Side-chain replacements in a minibinder designed against a Gordonia MaoC family dehydratase

The target is a MaoC family dehydratase from Gordonia.

Target sequence: MSEQTDVVWTAEEIIDTERVRRYGVVAGDSNAIHTDPEAARAAGLPAPVAHGMLTAGIVLGHATRWATENGFVLAGYDTRFVAPVYVTPGDPARLQLSAKRSRPDRLDISVAVVTEEGTKAVLRPMRVQIAPLDAQ

Starting binder sequence: DDDFDLRFFKGKRGRKRFRLRGFDLDDFRDLPEEVFAKIHKQLSKFAKTHPEIFKKFKYVRLVLDPKKNEIDIYLGDDEDFDFD

Predicted complex (target, then binder):
Amino acid sequence: MSEQTDVVWTAEEIIDTERVRRYGVVAGDSNAIHTDPEAARAAGLPAPVAHGMLTAGIVLGHATRWATENGFVLAGYDTRFVAPVYVTPGDPARLQLSAKRSRPDRLDISVAVVTEEGTKAVLRPMRVQIAPLDAQ
Amino acid sequence: DDDFDLRFFKGKRGRKRFRLRGFDLDDFRDLPEEVFAKIHKQLSKFAKTHPEIFKKFKYVRLVLDPKKNEIDIYLGDDEDFDFD
Repeated sequence: MSEQTDVVWTAEEIIDTERVRRYGVVAGDSNAIHTDPEAARAAGLPAPVAHGMLTAGIVLGHATRWATENGFVLAGYDTRFVAPVYVTPGDPARLQLSAKRSRPDRLDISVAVVTEEGTKAVLRPMRVQIAPLDAQ
Repeated sequence: DDDFDLRFFKGKRGRKRFRLRGFDLDDFRDLPEEVFAKIHKQLSKFAKTHPEIFKKFKYVRLVLDPKKNEIDIYLGDDEDFDFD
């Protein structure tokens, strides 16, 4: 339960193997490490890994919806990928997103995957620049 | 999709800057995965024809210009950079 007064939204997203597969088809990036456990292990990964850009797109979708509902537009964002998101058949990844309004023109969005050991950040908190719709 | 106008610009300190035009930025709200997959597709096509320019990246920055329906994409390596 959040105790921070500047949190403006939270969200949960489920990434299963089909979501990764469909993303890969549209993106033209269907490398087997994203969907096939055997291929992932042959590449030295413990499990198939979701595309980093899929995760970024999910987060920005939530940010865009919030901005639109609140009279803002997104002007930009930046982040760094810090941990993989693993997804296997029958064992989807659960992401927890939490956005706080750190400045009048900025959201900081935390993104973590839920594991048996707790939550683990998968991105450096994404810094999202927002602007009032009429000030553009 | 393949109708996006993609332009590449060489940035400072090995950063790669791409400009995309020709899509509706409101789609980020409604179809964010599909929009990002299409962006990913255009970057992957560029990487195949310019492998000497395109390398692994851990850092990504987007700058959106809603008035021009443009997105600038900056990609970098492990080194965290000031983009300006």

All structures and binding changes described here are computational predictions, not experimental observations.

Round 1 makes the binder replacements F28→I + D78→E, and the variant ranks about level with the starting design. F28, in the binder's first helix, rests against target T64; isoleucine keeps this contact and also reaches target L60. The binder's loop residue D78 only grazes target R80, and glutamate finds no stable partner. The starting sequence remains the working design.

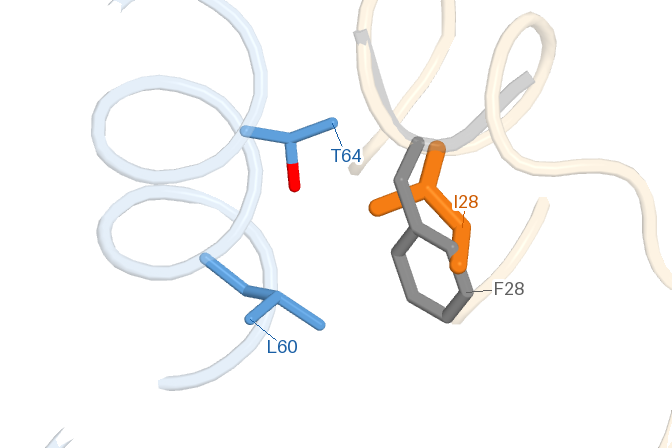
Binder F28→I beside target L60 and T64, with the old side chain in gray, the new one in orange and target residues in blue. In every panel, a dashed line is a polar contact in that particular model; some don't hold up in repeat predictions, and the text doesn't count them.

In round 2, K41→M + Y59→L underperforms the working design in silico. Methionine, in the second helix, keeps the lysine's contact with target A27 and adds a backbone hydrogen bond to it. Y59, in the third strand, hydrogen-bonds to target D78, whereas leucine lies against target M53 and F81. The binder shifts, and its K58 and V60 lose their backbone hydrogen bonds to target F81 and T79. This loss of strand pairing may explain the decline, though neither replacement is tested alone.

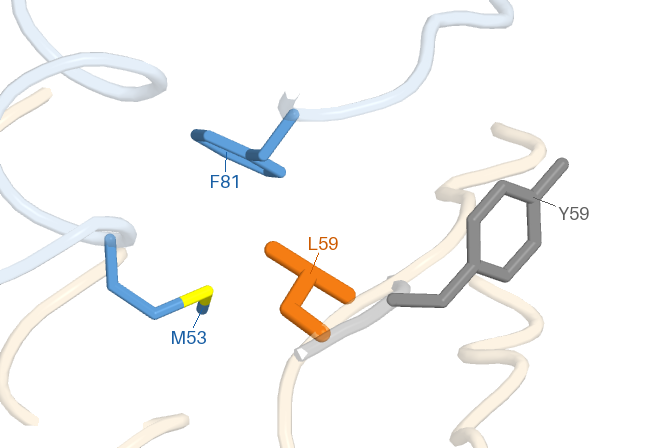
Binder Y59→L with target M53 and F81, the old binder superimposed on the new pose.

Round 3, F28→M + P32→V, scores below the working design. Methionine makes only marginal contact with target T64. Valine, in the loop before the second helix, extends the proline's contact with target G61 to L60 and T64, but binder R29 comes away from target T64 and T68. Looser packing of the first helix could outweigh the valine's gains, as could the loss of proline's rigidity.

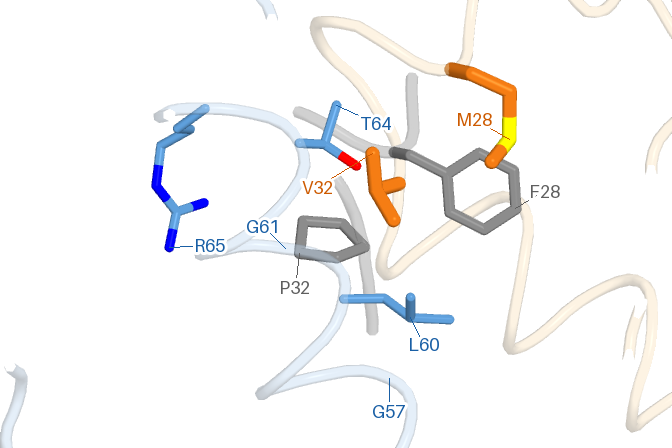
Binder P32→V and F28→M with target G57, L60, G61, T64 and R65.

Round 4 introduces S44→N, which leaves the ranking essentially unchanged. The serine, in the second helix, has no persistent contact with the target. The longer asparagine just brushes target A27, G28 and D29, apparently too lightly to matter, and is not retained.

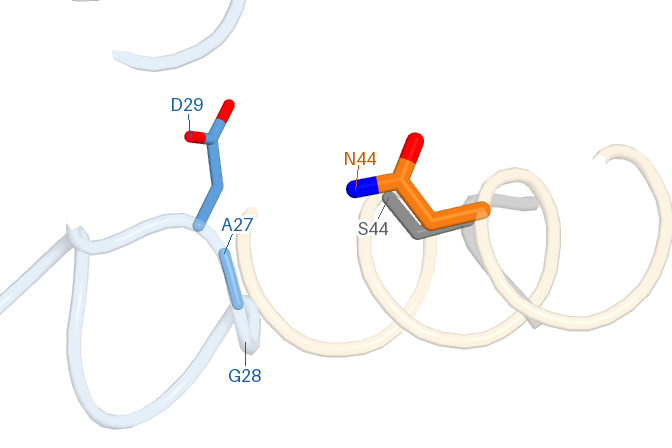
Binder S44→N near target A27, G28 and D29.

In round 5, E33→L + L62→F scores on a par with the working design. E33, in the second helix, forms a salt bridge with target R19; leucine gives this up and lies against target Y23, L54 and G57. In the third strand, phenylalanine preserves the backbone hydrogen bond and packing of L62 with target Y77 and also reaches target M53. Added nonpolar contact may offset the lost charge pair. Neither replacement is kept.

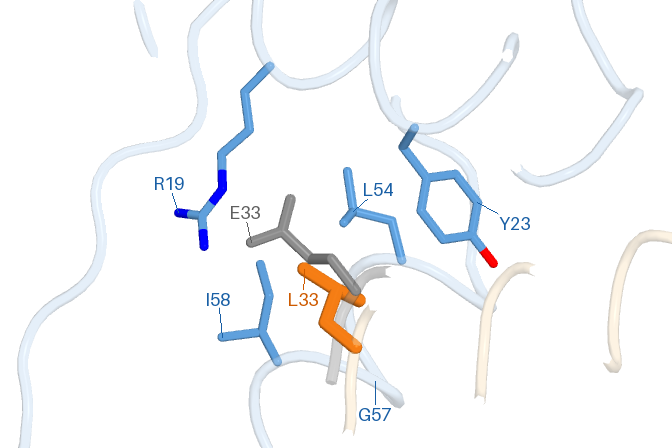
Binder E33→L among target R19, Y23, L54, G57 and I58.

Round 6 tests R29→K + L62→R, and the design ranks far lower. In the working design, R29 in the first helix lies along target T64, R65 and T68, while L62 sits against target Y77. The variant cannot be placed reliably on the target, so its contacts cannot be read. A charge at a nonpolar packing site is a plausible cause, but a contribution from R29→K cannot be excluded.

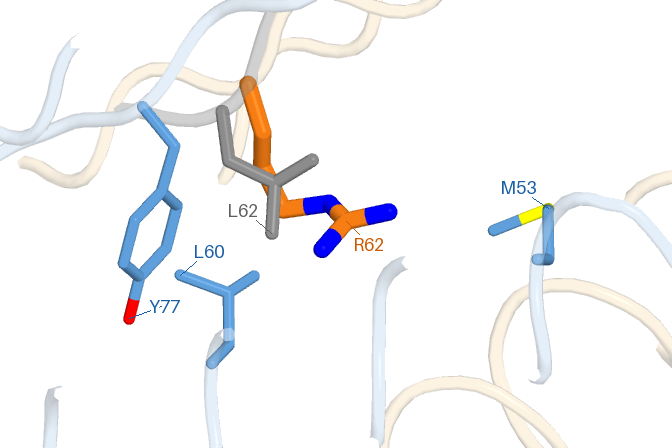
Binder L62→R with target M53, L60 and Y77.

With K41→R in round 7, the score stays about the same. Arginine retains both the positive charge and the contact with target A27, adding a hydrogen bond between the two backbones. That bond does not involve the new side chain and brings no evident benefit, so the lysine stays.

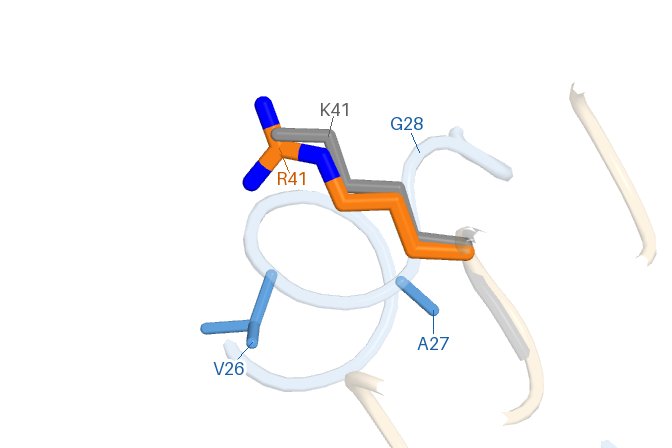
Binder K41→R beside target V26, A27 and G28.

Round 8, F36→H, outperforms the working design in silico by a large margin. F36 projects from the second helix into a pocket lined by target M53, A56, G57, L60 and Y77. Histidine touches the same residues and adds hydrogen bonds to the backbone of target M53 and to Y77. Its flat ring appears to fill the site while satisfying polar groups that phenylalanine cannot. Binder R29 loses its packing against target T64 and T68, so that contact seems dispensable here. This variant becomes the working design.

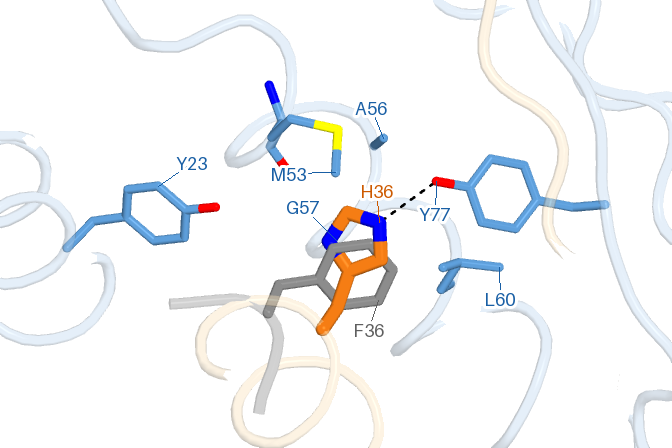
Binder F36→H among target Y23, M53, A56, G57, L60 and Y77.

In round 9, Y59→F + L62→K scores far below the new working design. Y59 lies against target D78 and T79, whereas phenylalanine only skims T79. Lysine keeps the backbone bond and packing with target Y77, but brings a charge to a nonpolar site, and binder H36 loses its hydrogen bond to target M53. The resemblance to round 6 casts suspicion on position 62, although both rounds carry a second replacement.

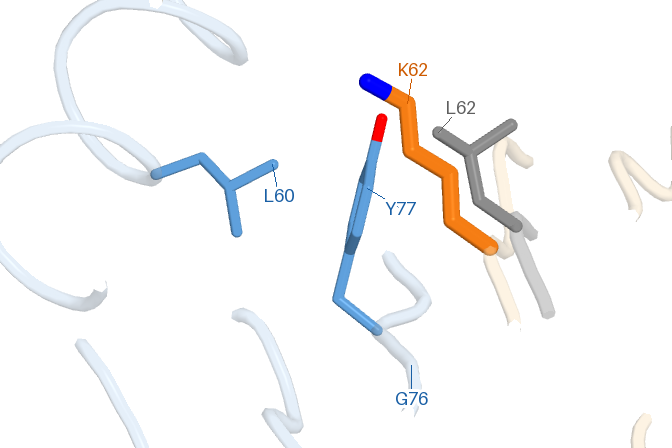
Binder L62→K with target L60, G76 and Y77.

Round 10 combines P32→L + H36→N and ranks lower. Leucine keeps the proline's contact with target L60 and reaches L74, but leaves G61 and T64. Asparagine reproduces the histidine's hydrogen bonds to target M53 and Y77, yet no longer packs against M53, A56 or G57. The salt bridge between binder E33 and target R19 also disappears. The pocket may need a ring's bulk as well as hydrogen bonds, though the two replacements cannot be separated.

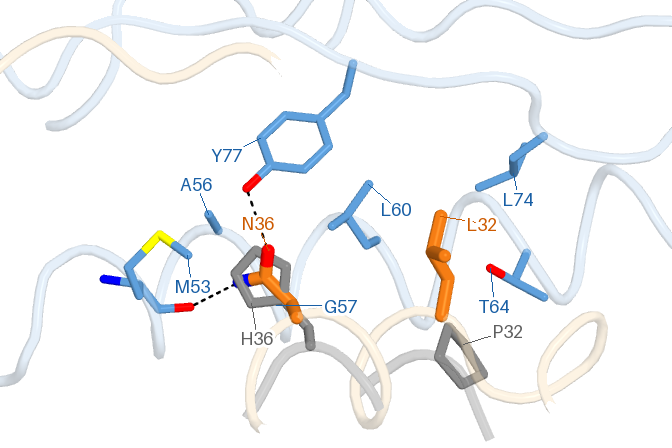
Binder H36→N and P32→L with target M53, A56, G57, L60, T64, L74 and Y77.

Round 11 makes the single replacement L62→N, which underperforms severely in silico. Asparagine maintains the backbone pairing and packing with target Y77 and even adds a hydrogen bond to it, so the contacts alone do not explain the drop. The likely cost is that of burying a polar amide in place of leucine, either at the interface or within the binder's own fold. This reading also fits the lysine and arginine variants.

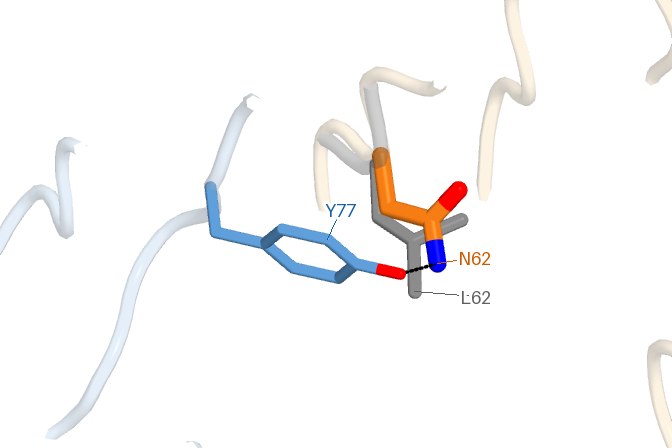
Binder L62→N against target Y77.

In round 12, R61→K ranks alongside the working design. Both side chains extend from the third strand to lie against target D78, and both are long and positively charged, which probably makes them interchangeable. R61 is retained.

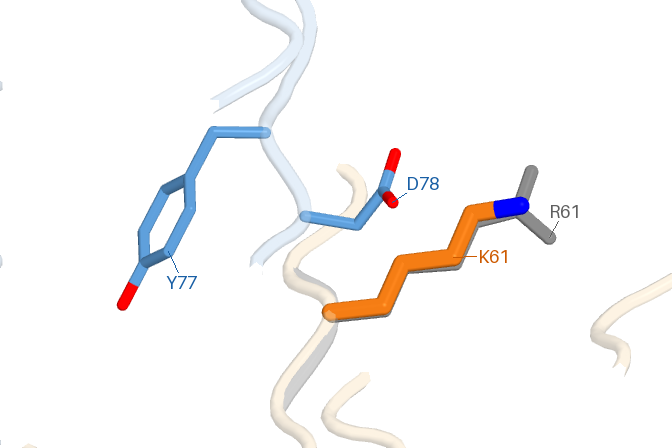
Binder R61→K with target Y77 and D78.

Round 13, H40→Y + S44→N, scores above the working design. H40, in the second helix, hydrogen-bonds to target Y23 and D29; tyrosine gives up these bonds but stays packed against target Y23, A27 and M53. Asparagine keeps the hydrogen bond that S44 now makes to the backbone of target A27 and adds contact with G28. Binder D30 and L31 settle against target T64 and L60, respectively, while H36 loses its bond to target M53. S44→N was neutral in round 4, which hints at a role for the tyrosine, but that test preceded F36→H and the gain belongs to the pair. Both replacements enter the working design.

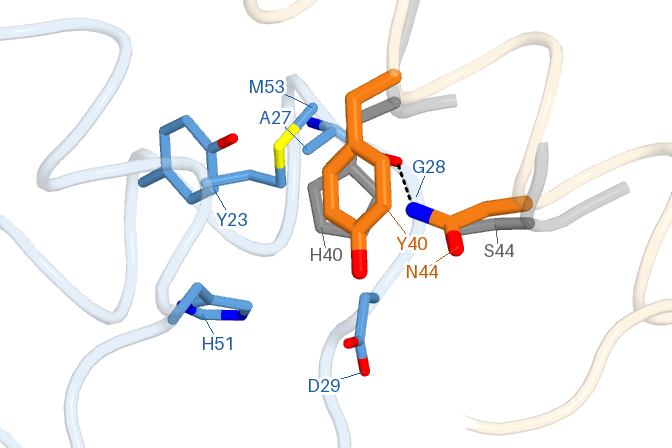
Binder H40→Y and S44→N with target Y23, A27, G28, D29, H51 and M53.

For K41→R + L62→I in round 14, the ranking hardly moves. Arginine remains against target A27 and adds hydrogen bonds to the backbone of target V25 and V26. Isoleucine meets target Y77 as leucine does, consistent with a need for nonpolar character more than an exact shape. Neither is carried forward.

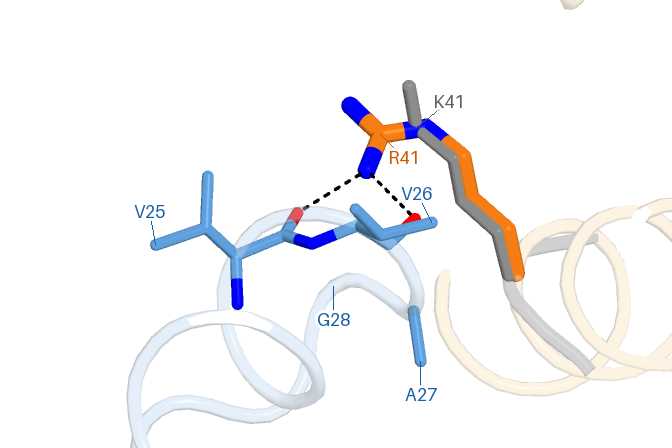
Binder K41→R with target V25, V26, A27 and G28.

In round 15, Y40→Q ranks lower than the working design. Glutamine still touches target Y23, A27 and M53 and gains a hydrogen bond to Y23, but the contacts of binder D30 and L31 with target T64 and L60 are lost. Since histidine also hydrogen-bonded here and lacked those loop contacts, a broad aromatic ring may seat the binder more effectively than a polar bond does. The tyrosine stays.

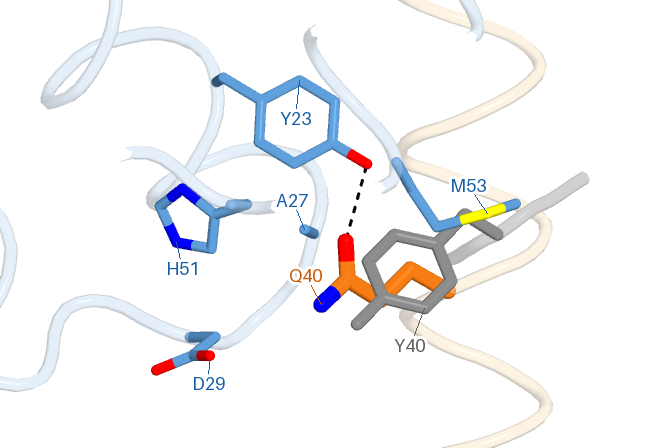
Binder Y40→Q with target Y23, A27, D29, H51 and M53.

Round 16 pairs F8→Y + L62→I and scores roughly even with the working design. Position 8, in the first strand, makes no lasting contact with the target as either residue. Isoleucine again preserves the backbone bond and packing with target Y77. The interface is little altered, and the pair is set aside.

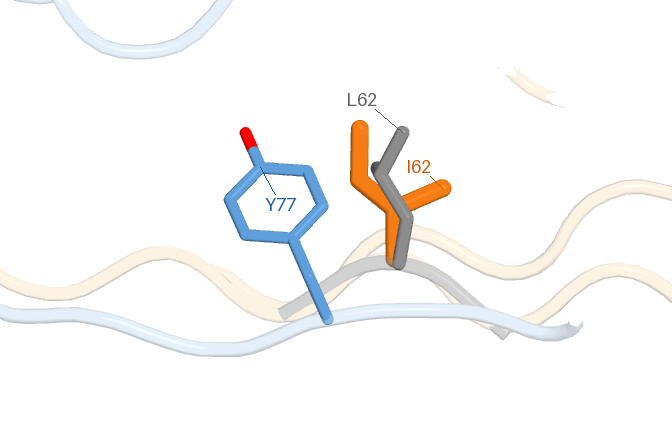
Binder L62→I beside target Y77.

Round 17 applies K41→R alone to the current working design, with no appreciable change in rank. Arginine keeps the contact with target A27 and hydrogen-bonds to the backbone of target V26, while a salt bridge between binder D78 and target R80 is lost. These differences may cancel, or both may matter little. K41 is kept.

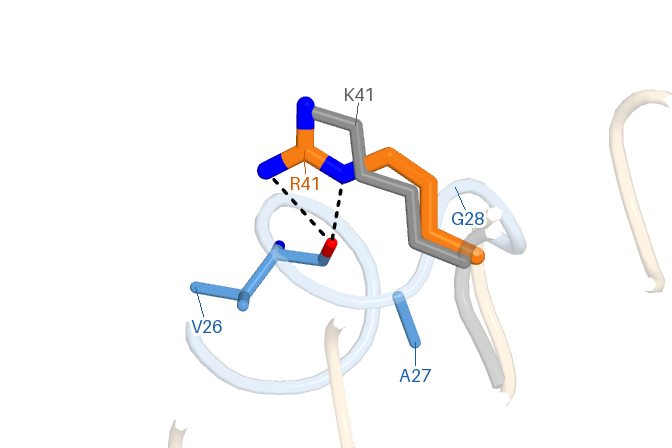
Binder K41→R next to target V26, A27 and G28.

In round 18, L62→I alone performs about as well in silico as the working design. Contacts with target Y77 are preserved, although binder D30 slips away from target T64. The two isomeric side chains appear to suit the site equally, and the leucine remains.

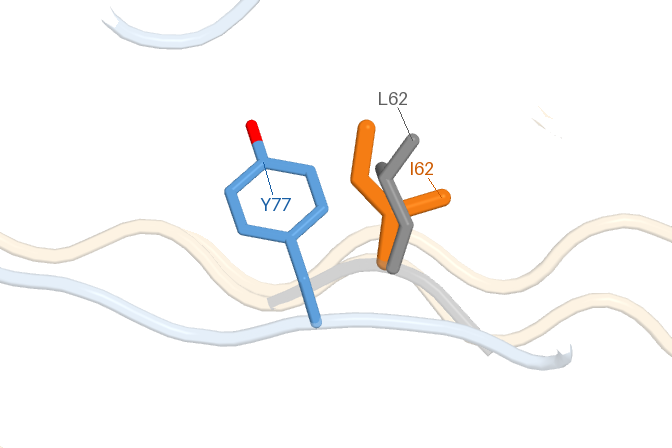
Binder L62→I with target Y77.

The best design overall is that of round 13, which carries F36→H + H40→Y + S44→N. It ranks far higher than the starting design, and its interface is predicted with confidence.

Final binder sequence: DDDFDLRFFKGKRGRKRFRLRGFDLDDFRDLPEEVHAKIYKQLNKFAKTHPEIFKKFKYVRLVLDPKKNEIDIYLGDDEDFDFD

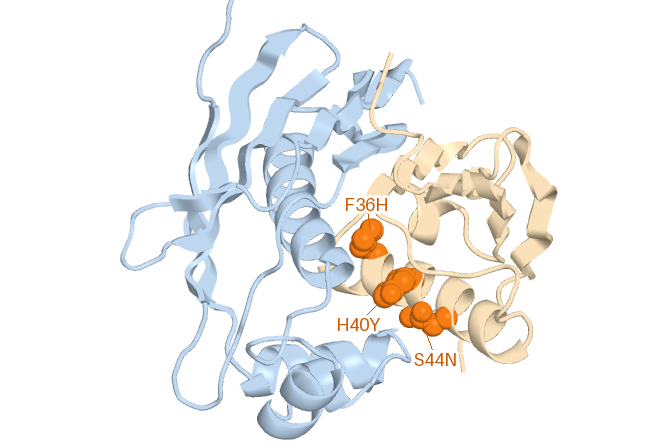
The final complex, with the target in pale blue, the binder in pale orange and side chains that differ from the start as orange spheres.

The predictions favor a binder that lays a helix against the target's helical surface and pairs a strand with the target's own. On the helix, position 36 does best with histidine, a ring that can both fill the pocket of target M53, A56, G57, L60 and Y77 and hydrogen-bond within it. Position 40 favors tyrosine over glutamine against target Y23, A27 and M53, with N44 alongside at the backbone of target A27. Binder E33 pairs with target R19, though that bridge is lost without penalty in one double variant. Lysine and arginine serve equally at position 41, as they do at 61.

On the strand, the predictions favor keeping the backbone bonds from binder K58, V60, L62 and L64 to target F81, T79, Y77 and A75. Position 62 calls for a hydrophobic side chain: leucine and isoleucine are equivalent, and phenylalanine is tolerated together with E33→L. Polar or charged residues there are the clearest thing to avoid. Replacing P32 or Y59 also accompanies lower rankings, although only in paired replacements. An added hydrogen bond is not enough by itself, and the clearest predicted gain in binding comes where new polar contacts leave the packing in the pocket intact.